Client: What surface of the target does this antibody cover?

Consultant: Mainly a charged helical stretch and the loop after it, on a WGR domain-containing protein from Asticcacaulis. All structures and binding outcomes here are computed, not measured.

Client: The target sequence is MLTSPPLFTGEVDASLAKQTEGARMWYRVMLKGENFVMKLSGKQTVHGFYTTRYVEATSEDDAEMKAVELIREDNYLRERVRNPKSDPPMIYLEEIEVLSSHSGEAGSGYSFYSDDD

The starting Fv is VH: QVQLQQSGAELVKPGASVKISCKASGVSLHFVLINWVKQRPGKGLEWIGQISLSTGYINYNGKFKGKATLTADKSSSTAYMQLSSLSSEDSAVYFCARTILSGFPFYMDYWGQGTSVTVSS VL: DIQMTQTTSSLSASLGDRVTISCRASQDIDNQLNWYQQKPDGTVKLLIYYTASLQSGVPSRFSGSGSGTDYSLTISNLEQEDIATYFCQQSLSSTWTFGGGTKLEIK

Predicted structure:
């Protein structure tokens, strides 16, 4: 299982901030979500998803962090996710690729799946 | 400790623009949204929108699109709101307030002191 | 947009009283209801989030309840420092909205 930070409480220590200094590149970042308790059509059920974001960043670690921030900022999830702080949803890096060029589009949308009924 | 320090009061003429600031201290930039809230004399609170300090992602109240422009300066941990084409209806106190994206639920846990904007001829 | 209504715009009560302030949403907001206090000097702070969760540093005489479209804030054993205007706010939708406020005075 990937050990990347799946969910932060909103703070990042100084050592991580130092690691983000470098040349800016575009990255394609595919993320996997697990343990998302979501309220859909009046029901709370547990879901996973795959999603892709494109970010400009100074390192792979910076790109992953920015992609995760975009997911947590997304209104679709914010309106539907119900995990308490004691049982947080998890986001893992699945793939990352440096791009030679990109149109500036950030990506959107999710491919959801359910672990069980 | 977390503090949101807003720029000082503004007296401006109709038709002008004004830019007010909200400096966050005591927090990292990640997973932090700065909200802006308007309060006219004798009226309630209106949410204008929010901006991420680290990504620059913005969510506007549609009523304020075209009136308010939100920006952020990552290097100084400062959010800005510019109000354009000022009229008397823009005279208000404007607050900034923090939301942390630590997970559900969402709320504004710390508020700035407010910035008074007065539009007069 | 979700409309938030506080039908009582001002309220007078005596020290030590139990006071309840009501807030209604135009649709089910799934308990995503927050309460803010604005003191006479204009300062604003969070009291309660997610209907009933008390913010750190807020006295336990404040409590919240409700569900669906109907919510309330209760202040037990009213104190002089509770003179303020109280606003409810929903955070369910992408556009956050406030109630009109209820001004509380001590008689």
């Amino acid at each position: 299982m990937l050990t990347s930070p799946p969910l932060f409480t909103g703070e990042v220590d100084a050592s991580l901030a130092k690691q983000t200094e470098g040349a800016r590149m575009w990255y394609r970042v595919m993320l996997k979500g697990e343990n998302f308790v979501m309220k859909l059509s009046g029901k709370q059920t547990v879901h996973g998803f795959y999603t892709t974001r494109y970010v400009e960043a100074t390192s792979e670690d910076d790109a992953e962090m920015k992609a995760v921030e975009l997911i947590r900022e997304d209104n679709y999830l914010r309106e539907r996710v119900r995990n308490p702080k004691s049982d947080p949803p998890m986001i893992y890096l699945e793939e990352i690729e440096v791009l030679s060029s990109h149109s500036g589009e950030a990506g959107s949308g999710y491919s959801f799946y359910s672990d069980d009924d | 400790q977390v503090q949101l320090q807003q720029s000082g009061a503004e007296l401006v003429k109709p038709g002008a623009s004004v830019k007010i600031s909200c400096k966050a201290s005591g927090v990292s930039l990640h997973f932090v949204l700065i909200n802006w809230v308007k309060q006219r004399p004798g009226k309630g609170l209106e949410w204008i929108g929010q901006i991420s300090l680290s990504t620059g992602y913005i969510n506007y109240n549609g009523k304020f699109k075209g009136k308010a422009t939100l920006t952020a300066d990552k290097s100084s941990s400062t959010a800005y709101m510019q109000l354009s084409s000022l009229s008397s209806e823009d005279s208000a106190v404007y607050f900034c307030a923090r939301t942390i994206l630590s997970g559900f639920p969402f709320y504004m846990d710390y508020w700035g002191q407010g910035t008074s904007v007065t539009v007069s001829s | 947009d979700i409309q938030m209504t506080q039908t009582t715009s001002s309220l007078s009560a005596s020290l030590g009283d139990r006071v309840t302030i009501s807030c209604r949403a135009s649709q089910d907001i799934d308990n995503q209801l927050n309460w803010y206090q604005q003191k006479p000097d204009g300062t604003v702070k969070l009291l309660i989030y997610y209907t009933a969760s008390l913010q750190s540093g807020v006295p336990s005489r404040f409590s919240g309840s409700g569900s669906g479209t109907d919510y309330s804030l209760t202040i037990s054993n009213l104190e002089q420092e509770d003179i303020a205007t109280y606003f409810c706010q929903q955070s369910l939708s992408s556009t956050w909205t406030f109630g009109g406020g209820t001004k509380l005075e001590i008689k």

Consultant: Numbering is sequential along each chain. I label antibody residues heavy or light; unlabelled ones belong to the target. The template is the best design so far.

Client: In the model, do heavy Gln50 to His, Leu101 to Val, Ser102 to Tyr and Tyr107 to His together tighten or loosen the complex?

Consultant: They loosen it greatly, leaving no reliable pose. In the template, heavy Gln50 hydrogen-bonds to Arg78, while heavy Leu101 in CDR-H3 rests against Glu73 and Arg78. Shorter side chains may not reach, but no single mutation can be blamed.

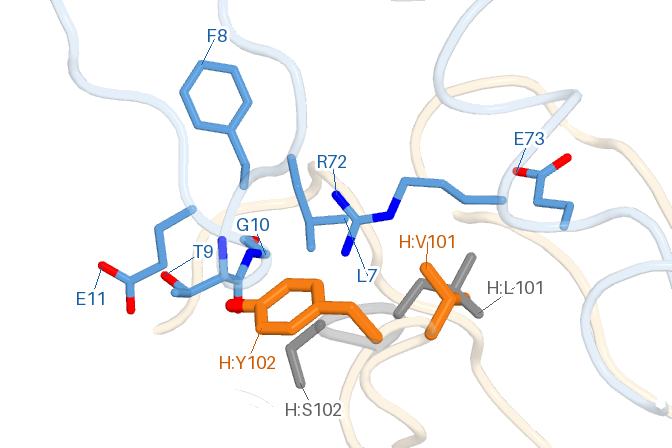
Heavy Ser102 to Tyr and Leu101 to Val, overlaid on the template pose near Phe8, Arg72 and Glu73, with old side chains gray, new ones orange and target residues blue. Only one of the repeated predictions is pictured each time, with dashes for its possible hydrogen bonds; the text counts only contacts that most of the models share.

Client: How does heavy Phe31 to Tyr look for binding?

Consultant: Poor; predicted binding deteriorates, and the pose becomes uncertain. This CDR-H1 ring lies against Phe8, Gly10, Val68, Glu69 and Arg72. An added hydroxyl may be crowded there, or buried without a partner.

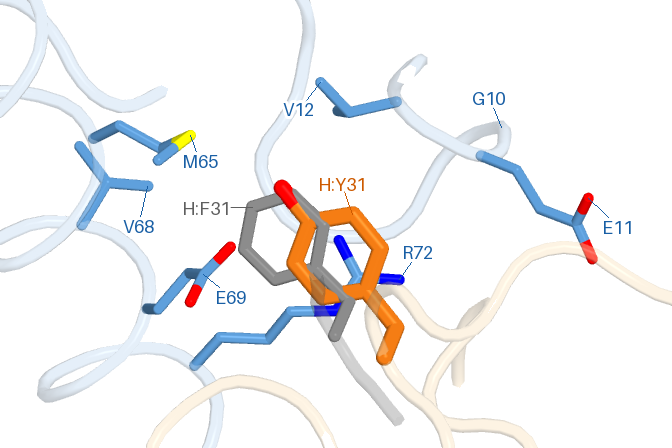
Heavy Phe31 to Tyr beside Gly10, Val68, Glu69 and Arg72.

Client: My colleague thinks heavy Ser102 to Asp and Phe104 to Trp, with light Asp30 to Tyr and Leu92 to Ser, bind more poorly than the template. Is that so?

Consultant: No, this variant is predicted to bind more strongly and becomes the template. Heavy Phe104 lay against Arg82; the larger tryptophan reaches Phe36, Arg72, Leu77, Val81 and Pro89, a mostly hydrophobic patch. Light Tyr30 rests on Arg82, giving up the aspartate's salt bridges to Lys39 and Arg82. The other two positions only graze the target. Burying the indole plausibly helps, though all four changed together.

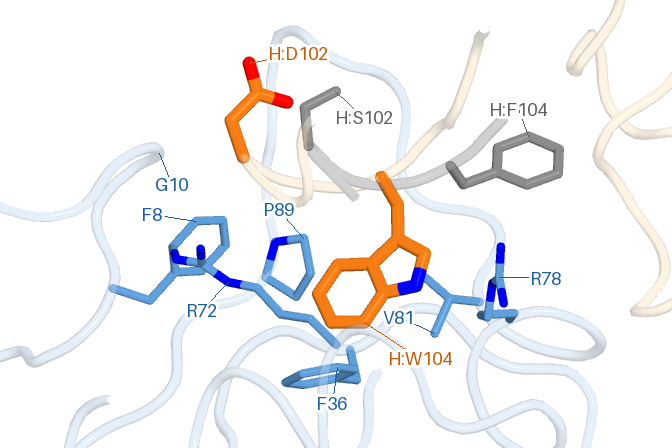
Heavy Phe104 to Trp and Ser102 to Asp, with Phe36, Arg72, Val81 and Pro89.

Client: Is affinity gained with heavy His30 to Pro and Asp102 to Glu, plus light Ser92 to Ala and Ser93 to Gly?

Consultant: No, predicted affinity falls sharply, with no dependable pose. Only heavy His30 had substantial contact, against Met65. Proline could remove that and distort CDR-H1, but the effects are not separated.

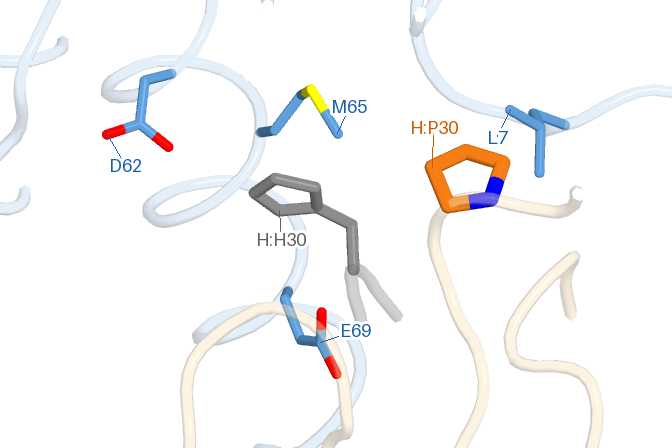
Heavy His30 to Pro near Asp62, Met65 and Glu69.

Client: Does heavy His30 to Lys tighten or loosen the modelled complex?

Consultant: It loosens it severely, and no convincing pose remains. Despite acidic neighbors on the target, a flexible positive side chain seems a poor replacement for a ring against Met65.

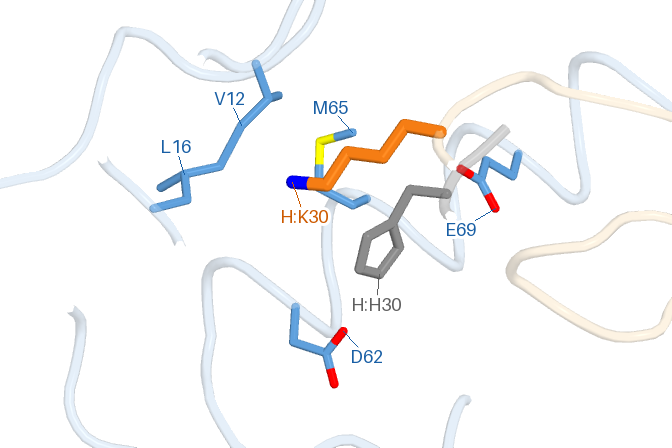
Heavy His30 to Lys near Asp62, Met65 and Glu69.

Client: How do heavy Ser54 to Thr and Asp102 to Asn look, with light Tyr30 to Lys and Tyr50 to Ala?

Consultant: Very poor; the model cannot place the antibody reliably. Heavy Ser54 hydrogen-bonded to Glu69, light Tyr30 covered Arg82, and light Tyr50 covered Pro84 and Lys85. Losing both rings and putting lysine near arginine could each hurt.

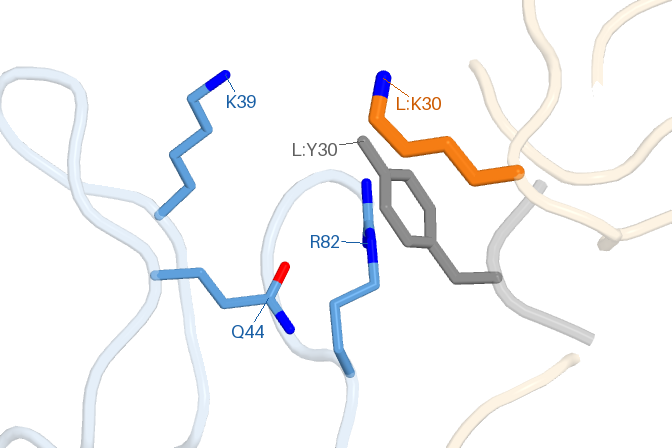
Light Tyr30 to Lys near Lys39, Gln44 and Arg82.

Client: My colleague expects weaker binding from heavy Leu33 to Pro, Asp102 to Pro and Phe106 to Val, with light Tyr30 to Arg. Your opinion?

Consultant: The prediction agrees: much weaker, without a settled pose. Heavy Phe106 and light Tyr30 lay against Arg78 and Arg82, respectively, and aromatic faces suit arginine. Both rings go, and the prolines may also strain the loops.

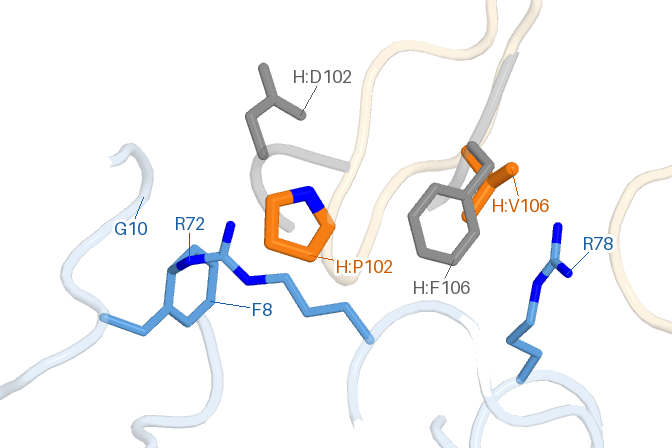
Heavy Asp102 to Pro and Phe106 to Val, overlaid on the template pose near Arg72 and Arg78.

Client: Is reverting heavy Trp104 to Phe a gain-of-affinity mutation?

Consultant: No, computed affinity drops steeply and the pose becomes unreliable. This isolates the tryptophan's importance in the current template. Phenylalanine is probably too small to span the patch lined by Phe36, Leu77, Val81 and Pro89.

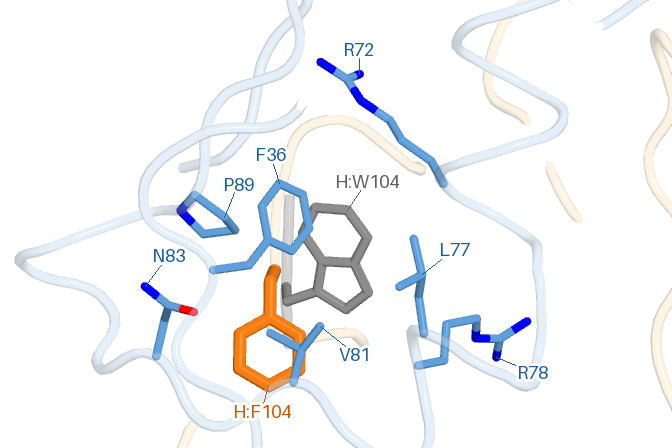
Heavy Trp104 to Phe among Phe36, Leu77, Val81 and Pro89.

Client: Do heavy Ser54 to Arg, Thr55 to Asn, Asn59 to Gly and Tyr107 to Trp tighten or loosen the modelled complex?

Consultant: They loosen it greatly, leaving its arrangement uncertain. In CDR-H2, heavy Ser54, Thr55 and Asn59 hydrogen-bonded to Glu69, Glu73 and Asn75, respectively. Arginine complements glutamate in charge, but may be too bulky where a small hydroxyl fitted.

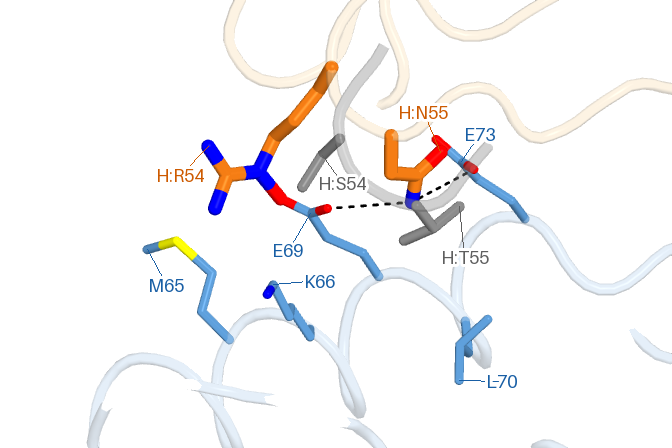
Heavy Thr55 to Asn and Ser54 to Arg beside Glu69, Leu70 and Glu73.

Client: How does heavy Asn59 to Phe look?

Consultant: Promising: predicted binding improves, and this becomes the template. The hydrogen bond to Asn75 disappears, and the ring only brushes that residue. However, heavy Tyr57 gains a hydrogen bond to Arg78, and heavy Thr55 settles against Glu73. The benefit may come indirectly, through repositioning CDR-H2.

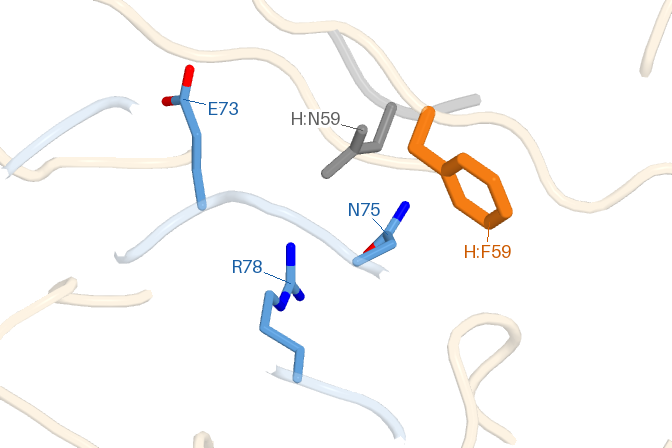
Heavy Asn59 to Phe near Glu73, Asn75 and Arg78.

Client: My colleague suspects heavy Asp102 to Glu weakens binding. Does it?

Consultant: Yes, in the prediction. Aspartate only grazed Arg72, whereas the glutamate variant makes a backbone hydrogen bond to it. The contacts do not explain the decline.

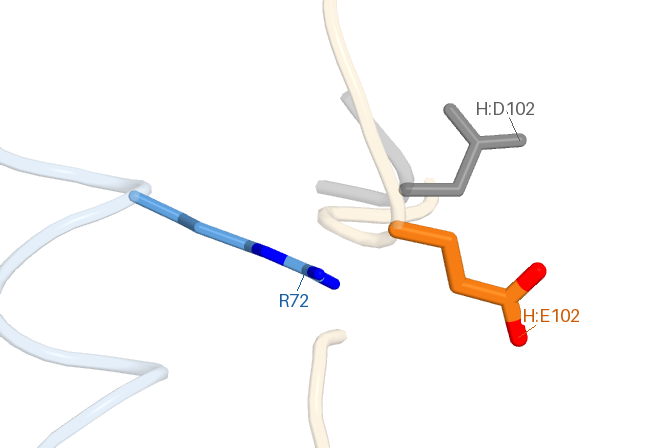
Heavy Asp102 to Glu beside Arg72.

Client: Do heavy Leu29 to Phe and Ser54 to Leu, with light Tyr49 to Phe and Tyr50 to Glu, gain affinity?

Consultant: No, predicted affinity is far lower, with no trustworthy pose. Leucine cannot replace heavy Ser54's side-chain hydrogen bond to Glu69. Both light tyrosines lay against Lys85, and offering it a glutamate does not rescue the combination.

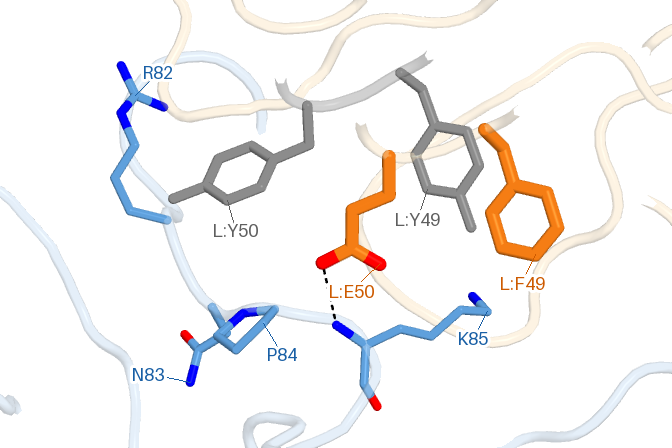
Light Tyr50 to Glu and Tyr49 to Phe near Pro84 and Lys85.

Client: Does heavy Thr55 to Asn alone tighten or loosen the modelled complex?

Consultant: It loosens it drastically, and the pose is no longer credible. Threonine fits against Glu69 and Glu73 while hydrogen-bonding to the latter. Asparagine can donate hydrogen bonds too, so threonine's compact, branched shape probably matters.

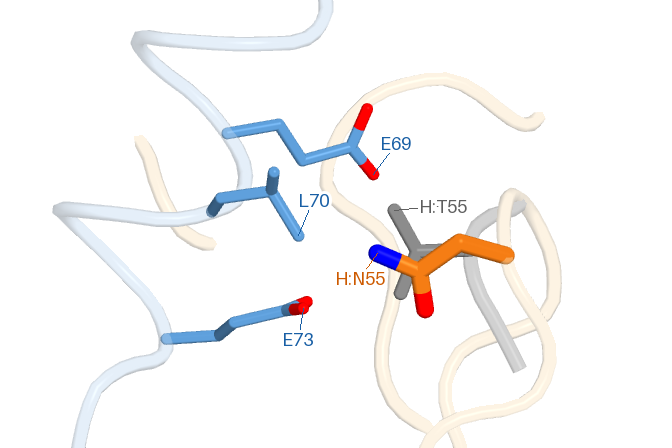
Heavy Thr55 to Asn, overlaid on the template pose beside Glu69, Leu70 and Glu73.

Client: How do heavy Val32 to Gly, Leu33 to Ile and Phe106 to Tyr look, with light Tyr30 to Leu?

Consultant: Very poor; predicted binding collapses, with no clear pose. The first two had only glancing contacts but may shape CDR-H1. The others alter the rings against Arg78 and Arg82. Any could contribute.

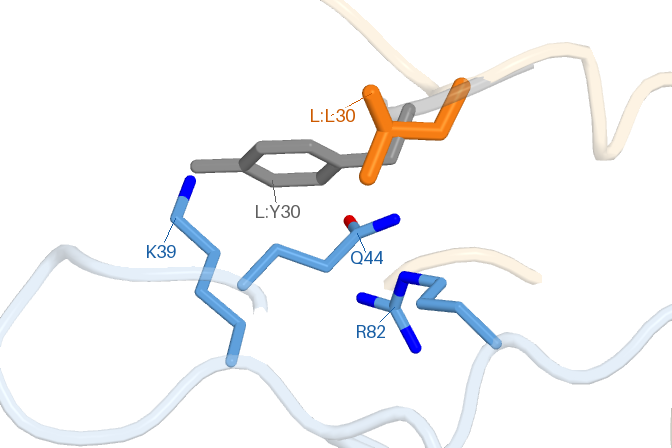
Light Tyr30 to Leu near Lys39, Gln44 and Arg82.

Client: My colleague thinks heavy Trp104 to Leu binds more poorly. Do you?

Consultant: Yes, far more poorly in the model, which finds no secure pose. In this template the indole also reaches Arg78 and Ile91. With both leucine and phenylalanine falling short, the patch seems to need a broad ring system as well as hydrophobicity.

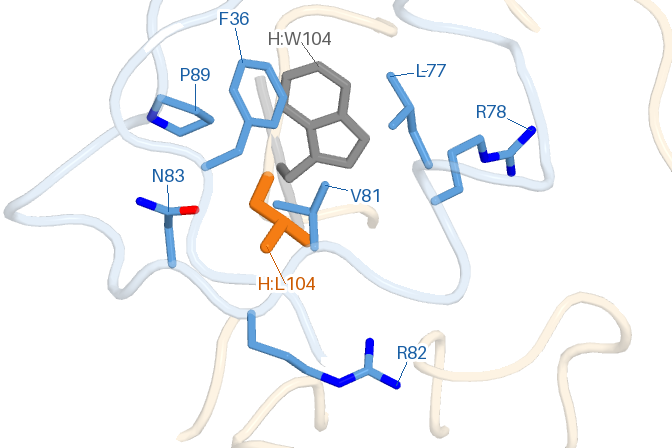
Heavy Trp104 to Leu, overlaid on the template pose among Phe36, Leu77, Val81 and Pro89.

Client: Is heavy Pro105 to Ala a gain-of-affinity mutation?

Consultant: Yes, predicted affinity improves, making this the template. Neither residue steadily touches the target. Elsewhere, heavy Gly103 gains a backbone hydrogen bond to Arg72, and light Ser53 a hydrogen bond to Lys85. Light Gln32, Tyr49 and Tyr50 lose contacts with Val81, Lys85 and Pro84, respectively. Removing proline's constraint may let CDR-H3 settle differently.

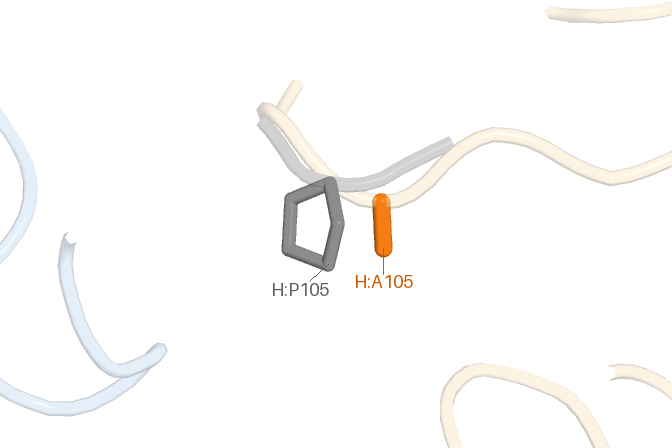
Heavy Pro105 to Ala, with no target residue close enough to draw.

Client: Does heavy His30 to Tyr tighten or loosen the complex?

Consultant: Neither; modelled binding is about the same, so histidine stays. Tyrosine keeps contact with Met65 and trades a hydrogen bond to Glu69 for one to Asp62. Given the lysine result, a polar ring seems to suit this position.

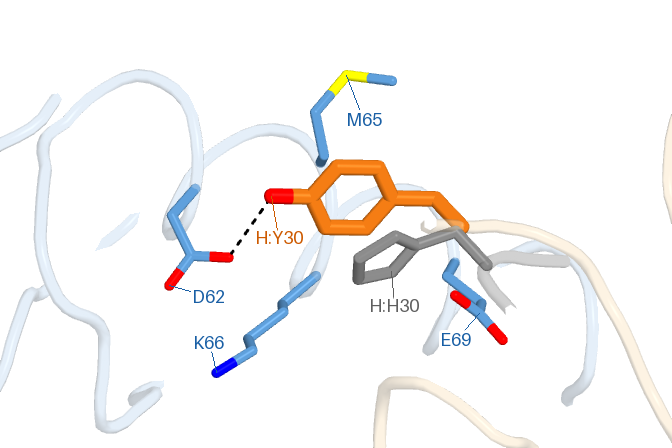
Heavy His30 to Tyr near Asp62, Met65 and Glu69.

Client: Which design is best overall?

Consultant: The one carrying heavy Asn59 to Phe, Ser102 to Asp, Phe104 to Trp and Pro105 to Ala, with light Asp30 to Tyr and Leu92 to Ser. It is predicted to bind far better than the start, with a confidently modelled interface.

Its sequence is VH: QVQLQQSGAELVKPGASVKISCKASGVSLHFVLINWVKQRPGKGLEWIGQISLSTGYIFYNGKFKGKATLTADKSSSTAYMQLSSLSSEDSAVYFCARTILDGWAFYMDYWGQGTSVTVSS VL: DIQMTQTTSSLSASLGDRVTISCRASQDIYNQLNWYQQKPDGTVKLLIYYTASLQSGVPSRFSGSGSGTDYSLTISNLEQEDIATYFCQQSSSSTWTFGGGTKLEIK

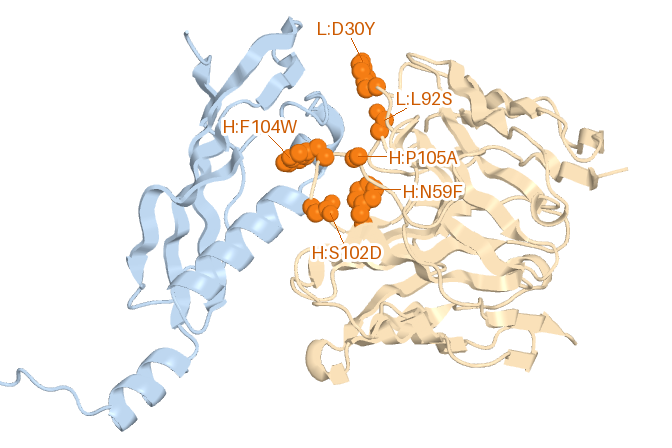
The final complex, with the target pale blue, the binder pale orange and side chains differing from the start as orange spheres.

Client: What does this target want from a binder?

Consultant: The predictions favor tryptophan at heavy 104, spanning Phe36, Leu77, Val81 and Pro89. Along the helix, they favor phenylalanine at heavy 31, histidine or tyrosine at heavy 30 against Met65, and threonine at heavy 55 bonding to Glu73. At the margins, they prefer phenylalanine at heavy 59 and alanine at heavy 105, probably for loop positioning, and aspartate over glutamate at heavy 102.

Heavy Ser54 against Glu69, heavy Phe106 against Arg78 and light Tyrosines 30 and 50 against Arg82 and Lys85 also look worth keeping, though they changed only in combinations. The predictions discourage shrinking heavy Trp104, putting lysine at heavy 30, and assuming that mild swaps, such as tyrosine at heavy 31 or asparagine at heavy 55, are harmless.